Engineer: The target is an endonuclease domain-containing protein from a Myxococcales bacterium: MTDNGSVSARNQLARHHLLLQRAAQHRANPTPAERQLWWLLRAKQQGAWFRRQHVVGEFIVDFVALTPRLVVEVDGSAHRTRATADARRDRWLARQGYRVLRVSNAEVLSSPQDVAALVRQALAP

The starting minibinder is: METEEEKEVRKLRREKRRLVREVKRLRRRLKSPRDLREFAEALRWVESIDRSNDRESDILPDQVQFLKRVIRGLRKALAR

In silico complex, binder last:
């Protein structure tokens, strides 16, 4: 039982734990474009260490390089079909210093090396 | 020769161990029965994070992130 008018530490931790479970499910079941983009980003291939399907704040992002604070999102991702939440998410990420690079499914699948170049450009100071 | 992934995993393992020790240290300082109940399963929850066939390079960041949130919660509880 929680105190009236407050959110307990246990409830906050349980909510974060659920987000981590969802992130793991997304990693286990990537879309073709997410799989292709991960293949390009993994193991520091573009010069920064990326995490995939990672929790940032209360959001799961497709890919993030934490040190340069660059998020890369694939448009049409299953967890990003909710347009109503995108604006709040984007404002929060921007307030935390993250830049967001959005690429389409088509760009990733048809022109993967062009996407890799966009990522490298976005990582440059 | 150690790969970039292996270097990252070793770093994350060390960080996880350090954070687990800090959680145990902070938890021993709790006095309130309510706080004790709230944090009773925190370390168990860490161990339940994604024990599937995922790579350690995916699992460890989740565990480290969760432990950092547990520590923030513990420090807040101890400051009350």
């Amino acid at each position: 039982m929680t105190d009236n008018g407050s959110v307990s530490a246990r409830n906050q931790l349980a909510r974060h734990h659920l987000l981590l479970q969802r992130a793991a499910q997304h990693r286990a079941n990537p879309t073709p474009a997410e799989r292709q983009l991960w293949w390009l980003l993994r193991a520091k291939q573009q010069g920064a260490w990326f995490r995939r399907q990672h929790v940032v704040g209360e959001f799961i992002v497709d890919f993030v390089a934490l040190t340069p604070r660059l998020v890369v999102e694939v448009d049409g991702s299953a967890h990003r079909t909710r347009a109503t939440a995108d604006a709040r998410r984007d404002r929060w990420l921007a307030r935390q210093g993250y830049r967001v690079l959005r690429v389409s499914n088509a760009e990733v699948l048809s022109s993967p090396q062009d996407v890799a170049a966009l990522v490298r450009q976005a990582l440059a100071p | 020769m150690e790969t970039e992934e292996e270097k990252e995993v070793r770093k994350l393992r060390r960080e996880k161990r350090r954070l687990v020790r800090e959680v145990k240290r902070l938890r021993r300082r709790l006095k309130s029965p309510r706080d004790l109940r709230e944090f009773a399963e925190a370390l168990r929850w860490v161990e339940s994070i994604d024990r599937s066939n995922d790579r350690e390079s995916d699992i460890l960041p989740d565990q480290v992130q969760f432990l950092k949130r547990v520590i923030r919660g513990l420090r807040k509880a101890l400051a009350r």

Analyst: Every structure and outcome here comes from comparing computed predictions, not from measurement.

Engineer: Are methionine in place of binder Glu8 and tryptophan in place of Asp58 expected to increase affinity?

Analyst: No, a large decrease is expected. Glu8 forms a salt bridge with target Arg51, and Asp58 with target Arg52. With both acids gone, the binder has no reliable placement, perhaps because those arginines lose their partners.

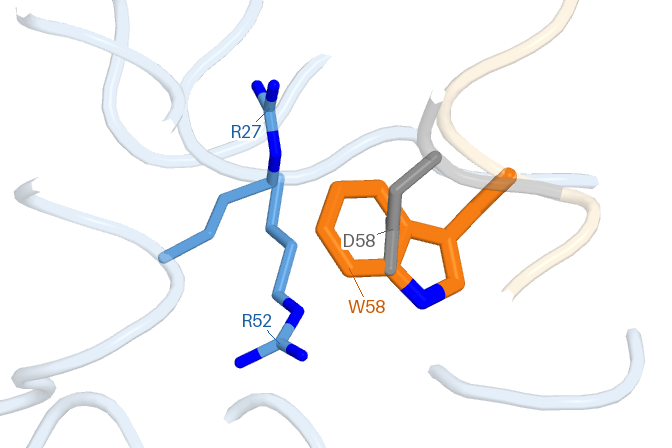
Tryptophan in place of Asp58 near target Arg27 and Arg52, with the old side chain gray, the new orange and target residues blue. These views use one predicted model apiece and draw its polar contacts as dashes; only those that persist from model to model count as bonds in the text.

Engineer: Do leucine in place of binder Glu5 and methionine in place of Val70 improve predicted binding?

Analyst: No, a regression is predicted. Both keep the old packing, against target Trp49 and Leu13 respectively. But leucine cannot make Glu5's salt bridge to target Arg42, a plausible cost.

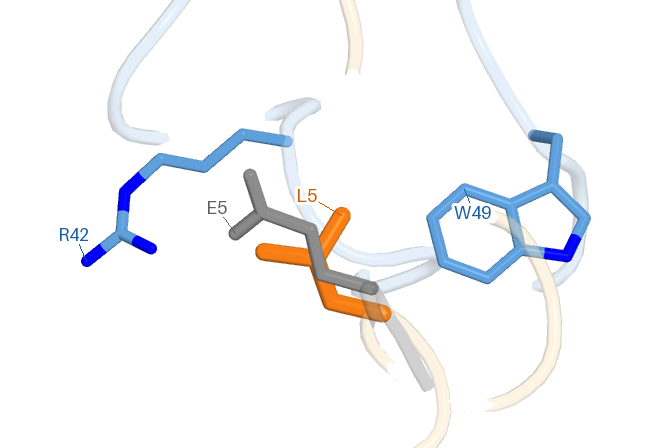
Leucine in place of Glu5, with target Arg42 and Trp49.

Engineer: Would arginine in place of binder Leu12 give me a better predicted binder?

Analyst: No, a far worse one. Leucine only grazes target Arg51, whereas arginine brings a positive charge close to it, suggesting repulsion. Binder Glu4 gains contact with target Trp49, but binder Val70 leaves target Leu13.

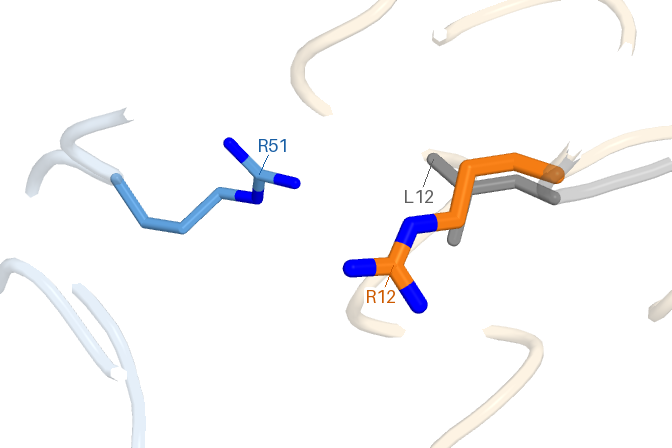
Arginine in place of Leu12, with target Arg51.

Engineer: Before I order phenylalanine in place of binder Asp54 and tyrosine in place of Pro61, are they predicted to hurt?

Analyst: Yes, severely. In the incumbent, the best design so far, Asp54 sits in a loop brushing target Ala24 and Arg27, while Pro61 rests against target Arg51. The rings may be too bulky, but the modelled complex is too uncertain to tell.

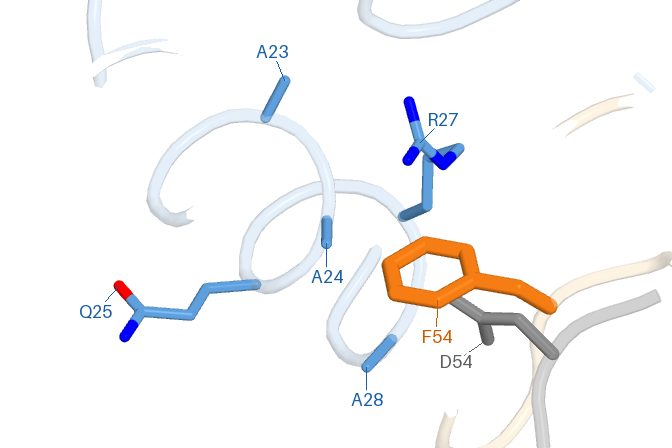
Phenylalanine in place of Asp54, overlaid on the earlier pose, with target Ala24, Arg27 and Ala28.

Engineer: Is modelled binding worse or better with aspartate in place of binder Leu12 and valine in place of Phe66?

Analyst: Far worse, with no dependable docking. Leu12 is peripheral, but Phe66, on the third helix, lies against target Leu13, His16, His17 and Leu20. Valine probably cannot fill that space, though either mutation could be responsible.

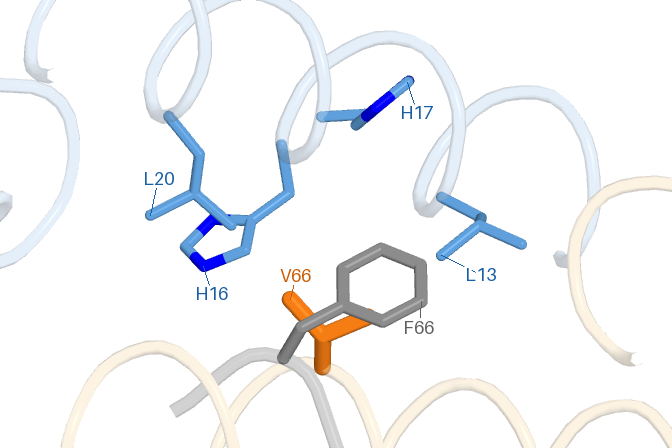
Valine in place of Phe66, with target Leu13, His16, His17 and Leu20.

Engineer: Is predicted affinity lower or higher with leucine in place of binder Gln65?

Analyst: Much lower. Glutamine nestles against target His16 and Val55 and hydrogen-bonds to the Val55 backbone. Leucine's side chain cannot make that bond, which may be why no convincing complex emerges.

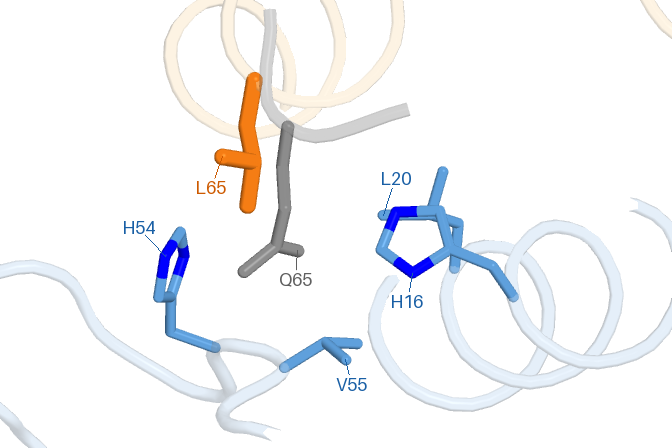
Leucine in place of Gln65, with target His16 and Val55.

Engineer: Are arginines in place of binder Glu4 and Glu5 expected to increase affinity?

Analyst: No, a large decrease is expected, and the binder's position becomes uncertain. Glu4 lies near target Lys44, and Glu5 pairs with target Arg42. Reversing both charges likely sets the first helix against a positive patch.

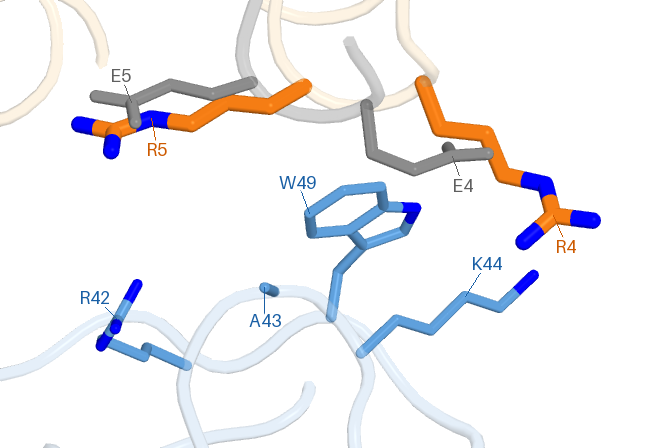
Arginines in place of Glu4 and Glu5, with target Arg42, Lys44 and Trp49.

Engineer: Does glutamate in place of binder Asp58 improve predicted binding?

Analyst: Yes, and this design becomes the incumbent. Glutamate keeps the contact with target Arg27 and the salt bridge to target Arg52, and now also packs against Arg52. The extra methylene seems to improve the fit while preserving the charge.

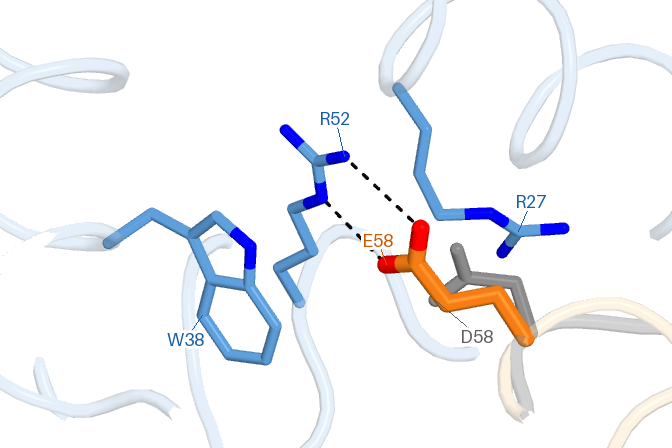
Glutamate in place of Asp58, with target Arg27, Trp38 and Arg52.

Engineer: Would histidine in place of binder Gln65 give me a better predicted binder than I have now?

Analyst: No, a far worse one, without a trustworthy placement. Histidine is polar, but its ring may not reach the target's Val55 backbone as glutamine's flexible amide does. Together with leucine's result, this suggests precise hydrogen-bond geometry matters.

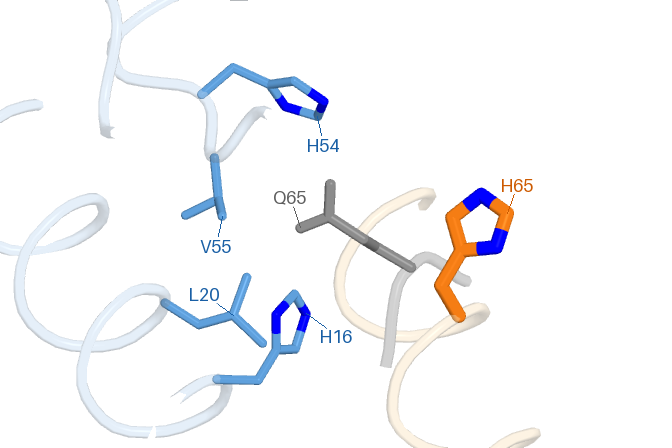
Histidine in place of Gln65, with target His16 and Val55.

Engineer: Before I order phenylalanine in place of binder Glu8, is it predicted to hurt?

Analyst: Yes, predicted binding suffers. The ring lies against target Trp49 and Arg51, but that apparently fails to repay the lost salt bridge to Arg51. Binder Arg69 also loses a hydrogen bond to target His16.

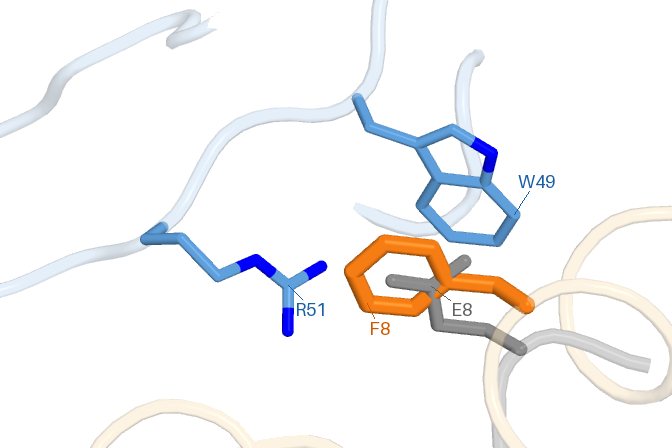
Phenylalanine in place of Glu8, with target Trp49 and Arg51.

Engineer: Is modelled binding worse or better with asparagine in place of binder Glu8 and glutamate in place of Asp62?

Analyst: Far worse, and the arrangement is unresolved. Asparagine removes the charge facing target Arg51. Asp62 touches target Leu20 and pairs with target Arg27, where a longer acid might fit poorly. The two effects cannot be separated.

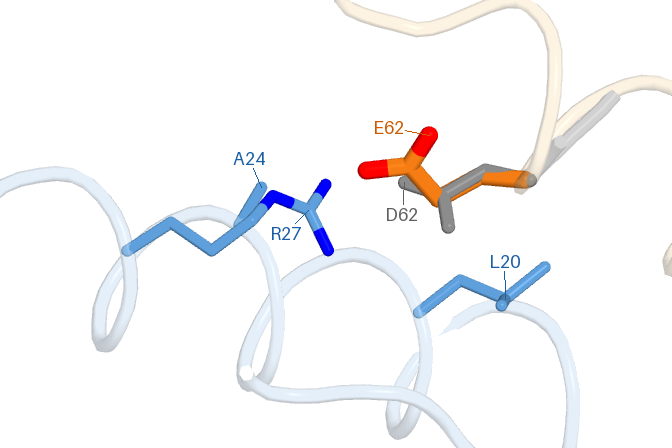
Glutamate in place of Asp62, overlaid on the earlier pose, with target Leu20, Ala24 and Arg27.

Engineer: Is predicted affinity lower or higher with alanine in place of binder Pro61 and leucine in place of Gly73?

Analyst: Higher, so both mutations join Glu58 in the incumbent. Alanine keeps proline's contact with target Arg51, while leucine reaches target Ala9, Gln12 and Leu13 where glycine has no steady partner. Binder Trp45 and Ser48 gain hydrogen bonds to target His17, while binder Arg69 loses those to target His16 and Gly57. Replacing proline and glycine may also steady the third helix.

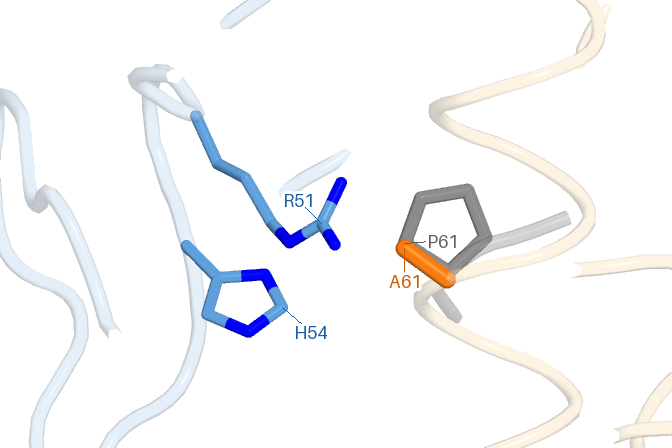
Alanine in place of Pro61, with target Arg51 and His54.

Engineer: Is serine in place of binder Leu73 expected to increase affinity?

Analyst: No, little change is expected, and leucine stays. Serine only skims target Ala9 and Leu13, so leucine's packing looks dispensable. Shifts elsewhere may compensate, including a new salt bridge from binder Glu41 to target Arg10.

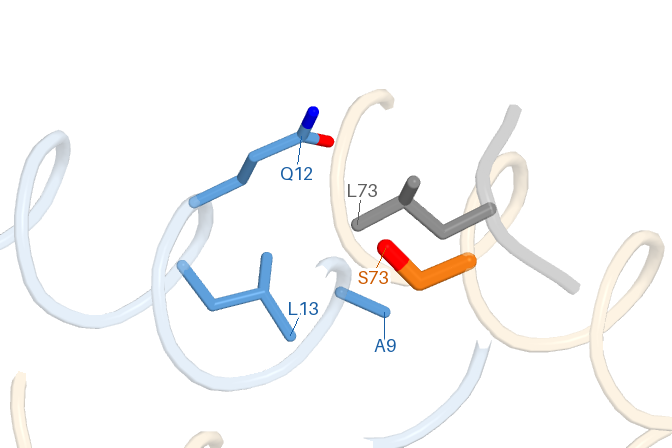
Serine in place of Leu73, with target Ala9, Gln12 and Leu13.

Engineer: Does glutamine in place of binder Glu38 improve predicted binding?

Analyst: No, it is about the same, so Glu38 stays. This second-helix residue hydrogen-bonds to the backbone of target Arg10. Glutamine keeps that bond and adds others to target Ser8 and the Ala9 backbone, without evident benefit.

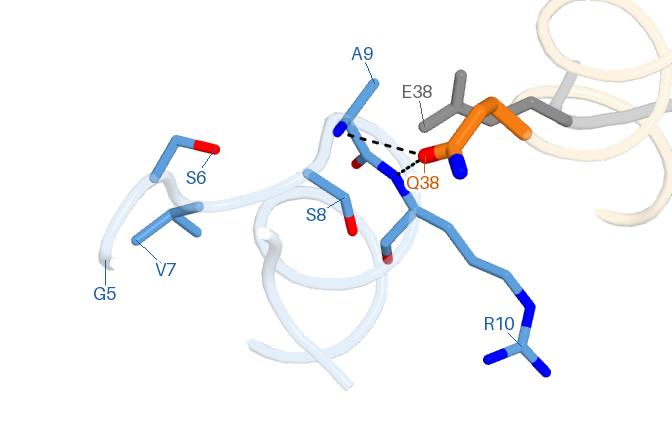
Glutamine in place of Glu38, with target Ser8, Ala9 and Arg10.

Engineer: Would arginine in place of binder Glu8 and asparagine in place of Asp35 give me a better predicted binder?

Analyst: No, a far worse one. Arginine still touches target Trp49, but puts a like charge beside target Arg51 instead of a salt bridge, and binder Glu4 and Glu5 lose their packing. Neither residue at position 35 steadily contacts the target, making the charge reversal the likelier cause.

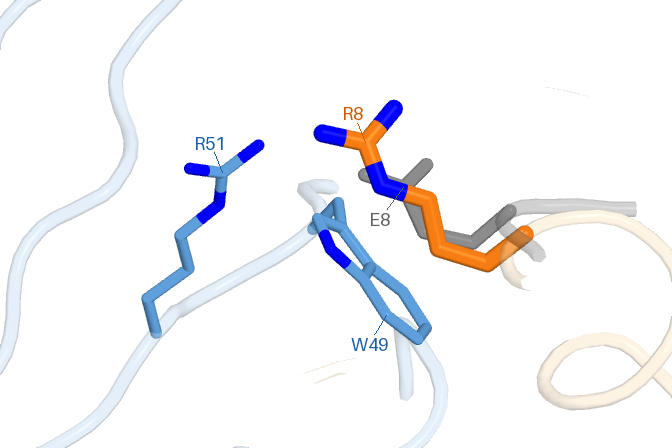
Arginine in place of Glu8, with target Trp49 and Arg51.

Engineer: Before I order phenylalanine in place of binder Glu8 with aspartate in place of Asn53, is the pair predicted to hurt?

Analyst: Yes, predicted binding weakens. Phenylalanine keeps contact with target Trp49 but again forfeits the salt bridge. In the binder's loop, aspartate loses Asn53's contact with target Ala28, and binder Ile49 leaves target Leu20 and Gln21, so both mutations may contribute.

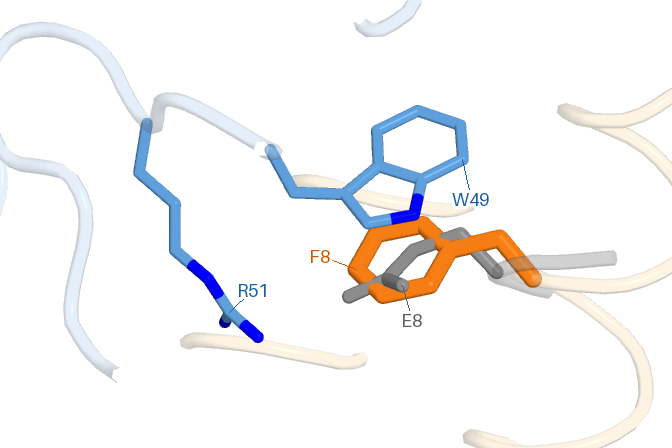
Phenylalanine in place of Glu8, beside target Trp49 and Arg51.

Engineer: Is modelled binding worse or better with leucine in place of binder Glu8 and lysine in place of Arg69?

Analyst: Worse. Leucine retains contact with target Trp49 but cannot pair with target Arg51. Lysine keeps arginine's packing against target Leu13 and His16 and adds Gln12, yet loses the salt bridge to target Glu58, perhaps through shorter reach. Either lost bridge could matter.

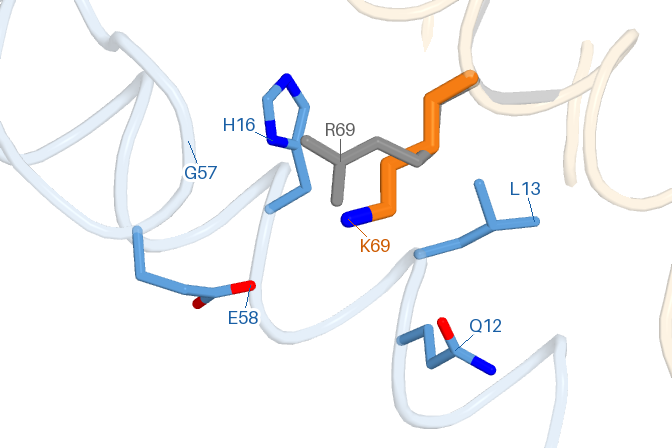
Lysine in place of Arg69, with target Gln12, Leu13, His16 and Glu58.

Engineer: Which design is best overall?

Analyst: The incumbent, carrying glutamate in place of Asp58, alanine in place of Pro61 and leucine in place of Gly73. It is predicted to bind far better than the start, with a confidently modelled interface.

Its sequence is: METEEEKEVRKLRREKRRLVREVKRLRRRLKSPRDLREFAEALRWVESIDRSNDRESEILADQVQFLKRVIRLLRKALAR

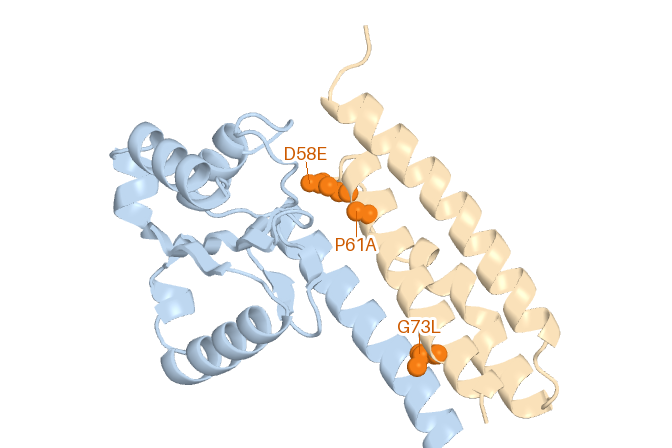
The final complex, with the target pale blue, the binder pale orange and side chains that differ from the start as orange spheres.

Engineer: What does this target want from a binder?

Analyst: The predictions favor acids facing its arginines: binder Glu8 at target Arg51, binder Glu58 at target Arg52, and binder Asp54 and Asp62 at target Arg27. Glutamate beats aspartate at binder position 58, but that need not transfer to position 62.

Along the target helix spanning Leu13 to Leu20, they favor large hydrophobic groups, with binder Phe66 joined by the untested Phe39, Trp45 and Ile49. They also favor binder Gln65's amide at the target's Val55 backbone, and probably binder Arg69 opposite target Glu58. Replacing the binder's Pro61 and Gly73 together helps, with leucine or serine serving similarly at 73.

They disfavor adding positive charge to the first helix near target Arg42, Lys44 and Arg51, and trading salt bridges for hydrophobic contact. Shrinking binder Phe66 or putting rings at binder positions 54 and 61 also looks risky, though that evidence comes only from paired mutations.